Designing a nanobody against a NIPSNAP protein

The target is a NIPSNAP protein from Alphaproteobacteria: MSGYVYLAHLSIPRDMEDAFNALYDSGYVPNLLQVPGVRACRRFKLEWSDSEMPEYLAFYEVDSPDVPKSAAWKEASVRCGWAEKIRPHLTTRRHGLFRELSQAESEAASAIPPGT

The starting nanobody, numbered sequentially rather than by an antibody scheme: QVQLVESGGGLVQAGGSLRLSCAASGNIFSNSRVGWYRQTPGSQRELVATILFGAGNTAGNTNYVDSVKGRFTISGDNAKNTVYLQMSSLKPEDTAVYYCNLVIRLSGTGTFLSYWGQGTQVTVSS

All structures and outcomes here are computed predictions, untested by experiment.

In the binder's CDR3 loop, R105 forms a salt bridge with target D25, while F112 rests against target D25, V29 and L33 and hydrogen-bonds to target C41, backbone to backbone. Is the R105→H + F112→Y variant expected to keep, gain or lose binding?

Prediction: Likely to lose binding. The variant cannot be placed reliably on the target, so its contacts are unknown. Mostly neutral histidine may give up the salt bridge, or tyrosine's hydroxyl may suit the nonpolar patch poorly.

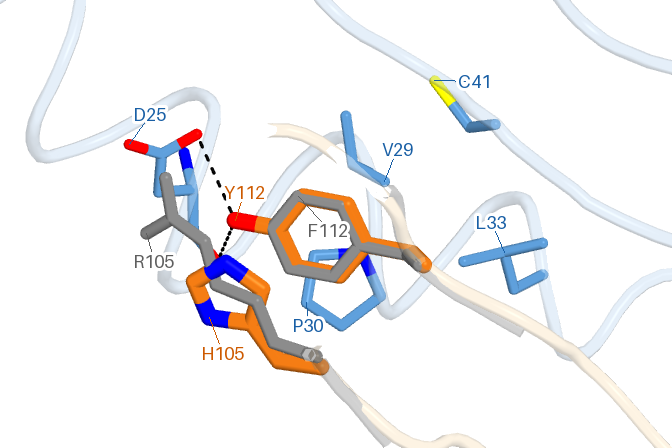
R105→H + F112→Y beside target D25, V29, P30, L33 and C41, with old side chains gray, new ones orange and target residues blue. In every panel, a dashed line is a polar contact in that particular model; the discussion ignores those that don't recur across predictions.

True or false: R105→D + F112→G, which replaces the same partners of target D25, V29 and L33, would favor binding.

Prediction: False; it would disfavor binding. No dependable complex emerges. Aspartate could repel target D25, and glycine leaves no side chain to cover the nonpolar patch, so either edit could be responsible.

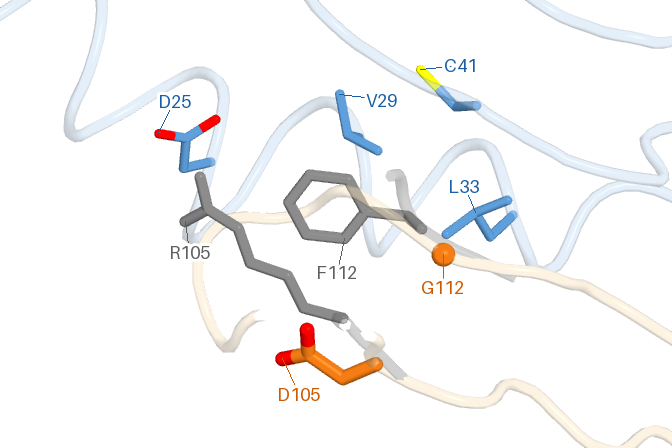
R105→D + F112→G with target D25, V29, L33 and C41.

What is the likely effect of F112→M alone, exchanging the ring that lies on target V29 and L33 for a flexible nonpolar chain?

Prediction: Likely a loss in binding. The binder's placement is uncertain, but this single edit suggests that hydrophobicity is not enough and that phenylalanine's shape matters.

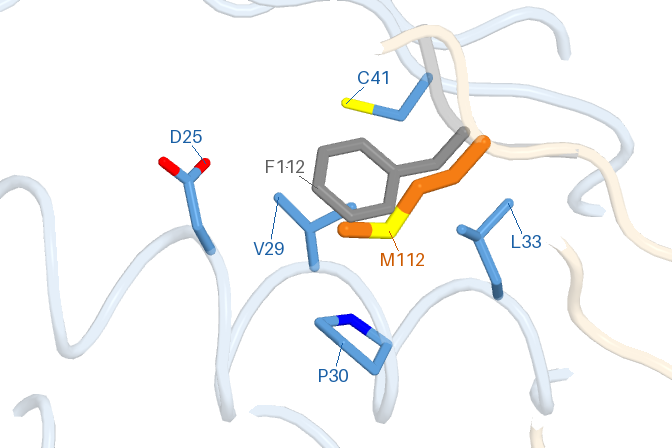
F112→M with target D25, V29, P30, L33 and C41.

Next to F112 and its nonpolar patch, binder L113 only grazes target L33, R39 and A40. Does F112→V + L113→D help or hurt?

Prediction: It hurts badly, leaving no trustworthy bound arrangement. Valine may be too short to stand in for the ring, and aspartate may be costly to shield from water at the interface.

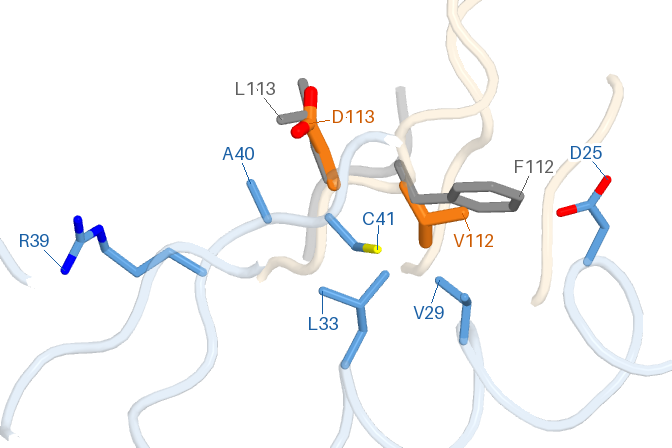
F112→V + L113→D, laid onto the earlier design's pose, with target D25, V29, L33, R39, A40 and C41.

Binder S114 sits against target L33 and R39 and hydrogen-bonds to the backbone of each. After S114→F, does the binder hold the target more or less tightly?

Prediction: Far less tightly, it seems. No reliable fit is found. Phenylalanine lacks serine's hydroxyl and is probably too bulky where the backbones come together. The starting design remains the current lead.

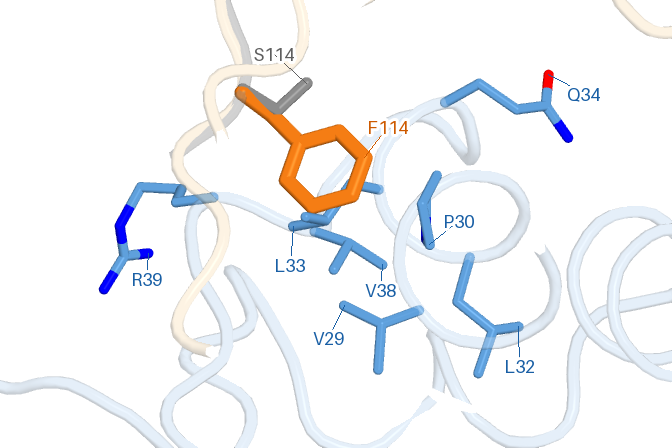
S114→F, laid onto the earlier design's pose, with target residues including L33, Q34, V38 and R39.

In CDR1, binder R33 touches target P30 and hydrogen-bonds to target N31, but lies near the positive charge of target R79. In short, what is the expected effect of R33→L?

Prediction: Expected to enhance binding. The leucine settles against target P30 and Q34. Nonpolar contact and relief from charge repulsion plausibly outweigh the lost hydrogen bond. This variant becomes the current lead.

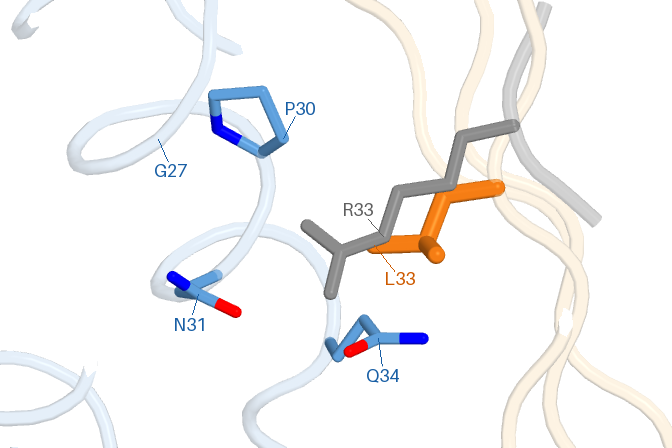
R33→L with target G27, P30, N31 and Q34.

Binder L33 now meets target P30 and Q34, while binder G110 shares a backbone hydrogen bond with target R43. Should we expect L33→R + G110→R to keep, gain or lose binding?

Prediction: Likely to lose binding. The restored R33 hydrogen-bonds to target N31 and Q34, again near target R79. Binder R110 trades the backbone bond for a salt bridge with target D25, close to positive target R43. Binder L113 gains contact with target A40, and binder R105 stops pressing against D25. Repulsion may contribute, but this comparison cannot separate the edits.

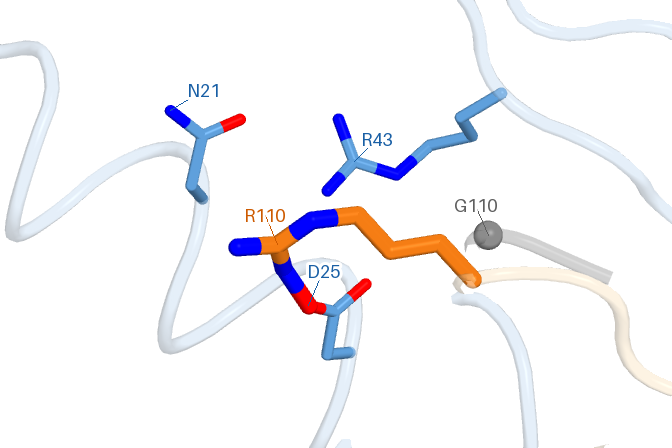
G110→R with target N21, D25 and R43.

The current lead still has binder L33 against target P30 and Q34, whereas its CDR2 residue L52 makes no lasting contact. True or false: L33→R + L52→D would favor binding.

Prediction: True. Binder R33 hydrogen-bonds to target N31 and Q34, still near target R79, and D52 finds no steady partner on the target. This variant becomes the current lead. It differs from the start only by L52→D, so that edit accounts for its advantage over the start, though the contacts do not explain why.

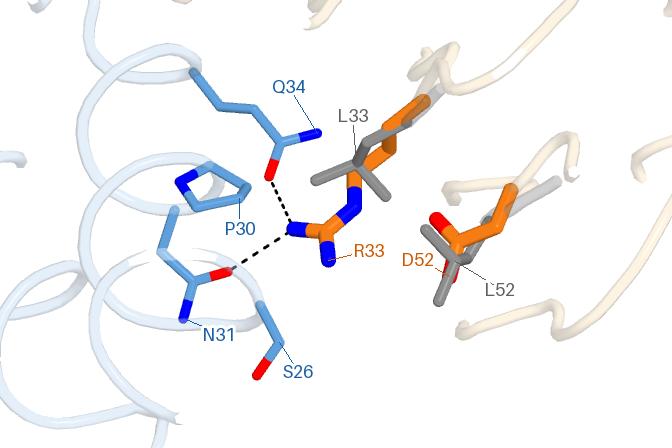
L33→R + L52→D with target S26, P30, N31 and Q34.

Binder T111 touches and hydrogen-bonds to target R42, and binder F112 covers target D25, V29, P30 and L33. What is the likely effect of T111→S + F112→Y?

Prediction: Likely a large loss in binding. Serine keeps threonine's contacts. Tyrosine hydrogen-bonds to the backbone of target D25, but neither it nor binder R105 now nestles against that residue. The new bond may not repay the cost of taking a hydroxyl out of water, and threonine's missing methyl group could also matter.

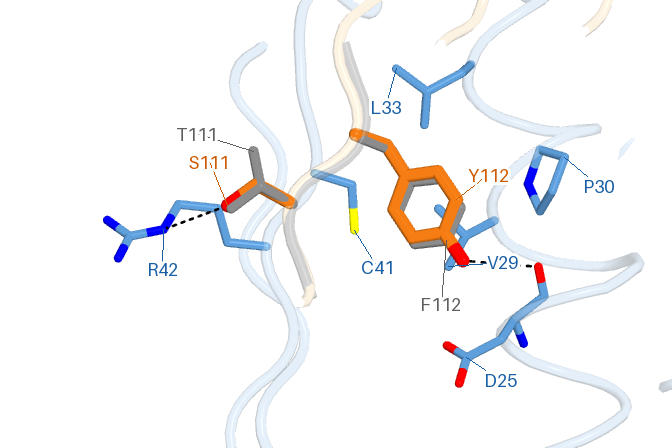
T111→S + F112→Y with target D25, V29, P30, L33, C41 and R42.

Binder G110 still has its backbone hydrogen bond to target R43. Does G110→R, made on its own, help or hurt?

Prediction: It helps. Binder R110 forms a salt bridge with target D25, and binder L113 comes to rest on target A40. These gains apparently outweigh the lost backbone bond, the nearby charge of target R43 and looser contact between binder R105 and D25. The earlier loss with this edit may therefore have come from the accompanying L33→R. The current lead now carries L52→D + G110→R.

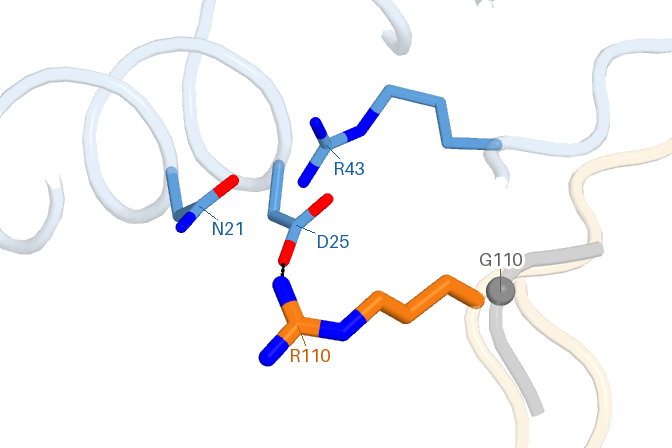
G110→R with target N21, D25 and R43.

Binder R33 hydrogen-bonds to target N31 and Q34, and binder F112 lies across target D25, V29, P30 and L33. After R33→L + F112→Y, is binding tighter or weaker?

Prediction: Much weaker, it seems. Leucine touches target Q34 without arginine's hydrogen bonds, and binder Y37 loses its own bond to Q34. Y112 keeps the ring contacts and again bonds to the backbone of target D25. Every variant with F112→Y has fared worse, which casts suspicion on it, although it has never been the sole edit.

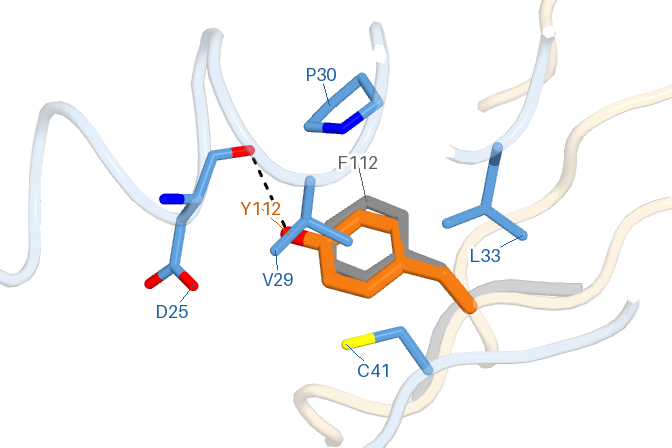
F112→Y with target D25, V29, P30, L33 and C41.

Binder T111 leans on target R42. Briefly, what effect should T111→K have on binding?

Prediction: Expected to diminish binding. Lysine keeps the contact but brings a positive charge beside the target's arginine, so repulsion is the likely cause.

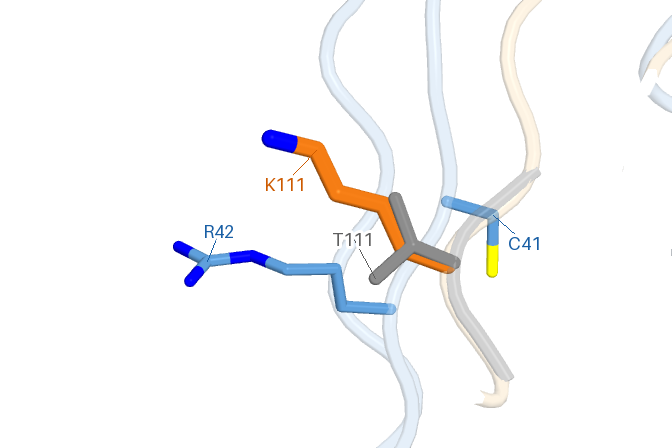
T111→K with target C41 and R42.

In the binder's CDR2, neither F53 nor N57 touches the target consistently. Would F53→Y + N57→G keep, gain or lose binding?

Prediction: Likely to gain binding. The new residues make no steady contact either, so the interface offers no direct explanation. An effect on loop shape is possible, and neither edit can be credited alone. Both join the current lead.

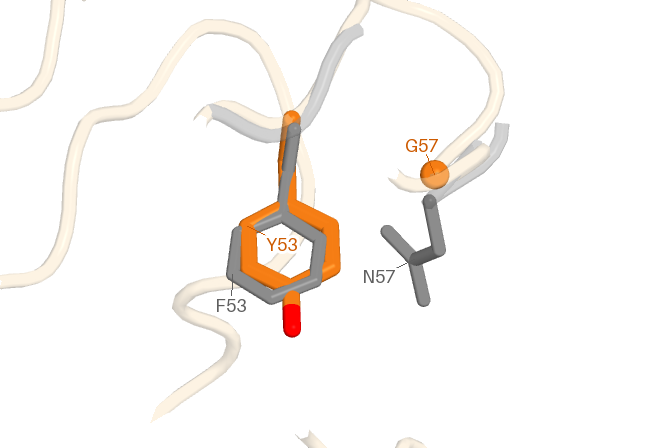
F53→Y + N57→G, with no target residue close enough to be drawn.

Binder V103, in CDR3, fits against target L33 and Q34. True or false: relative to the current lead, V103→F would favor binding.

Prediction: False; it would strongly disfavor binding. The variant has no convincing position on the target. A space that suits valine probably cannot take an aromatic ring.

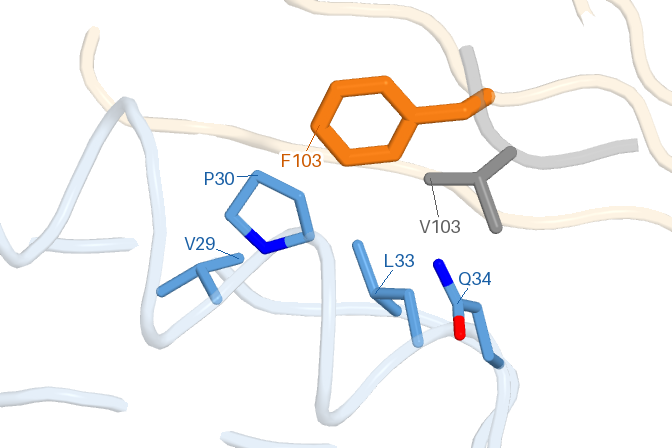
V103→F with target V29, P30, L33 and Q34.

Binder R33 hydrogen-bonds to target N31 and Q34, while binder R110 pairs with the negative charge of target D25. What is the likely effect of R33→F + R110→H?

Prediction: Likely a large loss in binding. F33 lies on target P30 without those hydrogen bonds, and H110 offers target D25 a hydrogen bond in place of the salt bridge. Binder R105 regains close contact with D25, but that seems too little to offset the weaker polar interactions. Either edit, or both, may be responsible.

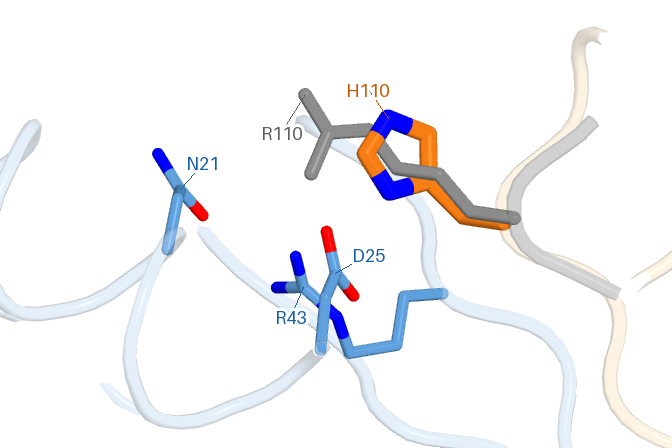
R110→H with target N21, D25 and R43.

The best design overall carries L52→D + F53→Y + N57→G + G110→R. It has a confidently modelled interface and is predicted to bind far better than the start.

Its sequence: QVQLVESGGGLVQAGGSLRLSCAASGNIFSNSRVGWYRQTPGSQRELVATIDYGAGGTAGNTNYVDSVKGRFTISGDNAKNTVYLQMSSLKPEDTAVYYCNLVIRLSGTRTFLSYWGQGTQVTVSS

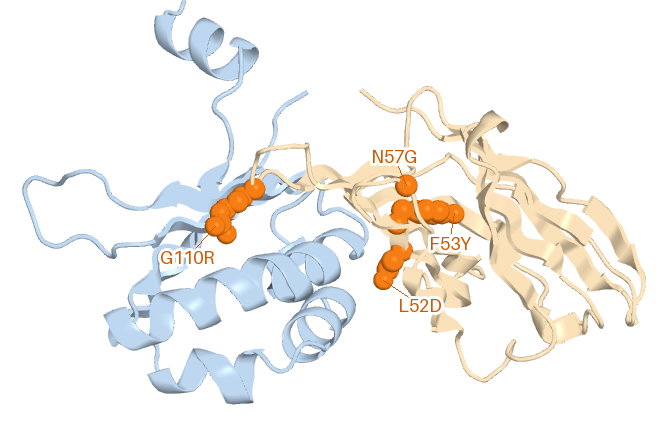
The whole final complex, with the target pale blue, the binder pale orange and side chains that differ from the start as orange spheres.

The predictions favor a binder whose CDR3 runs along a target strand, pairing backbones with target R39 and C41 while its side chains cover the neighboring helical surface. On the binder, they prefer phenylalanine at 112 over target V29, P30 and L33, compact valine at 103, small hydrogen-bonding serine at 114, and uncharged threonine at 111 beside target R42. Arginine at binder 110 is favored opposite target D25. Binder R105, which also pairs with D25, and binder L113, on target A40, look worth keeping, though neither was edited alone.

Outside CDR3, binder position 33 accepts arginine for hydrogen bonds to target N31 and Q34, although leucine is preferred in the starting background. Binder framework residues Y37, R45 and W116 complete the interface at target Q34 and P36. The CDR2 combination of D52, Y53 and G57 is favored without steady contact. The predictions argue against bulky rings at binder 103 or 114, a positive charge at 111, and replacing F112, even with something chemically similar.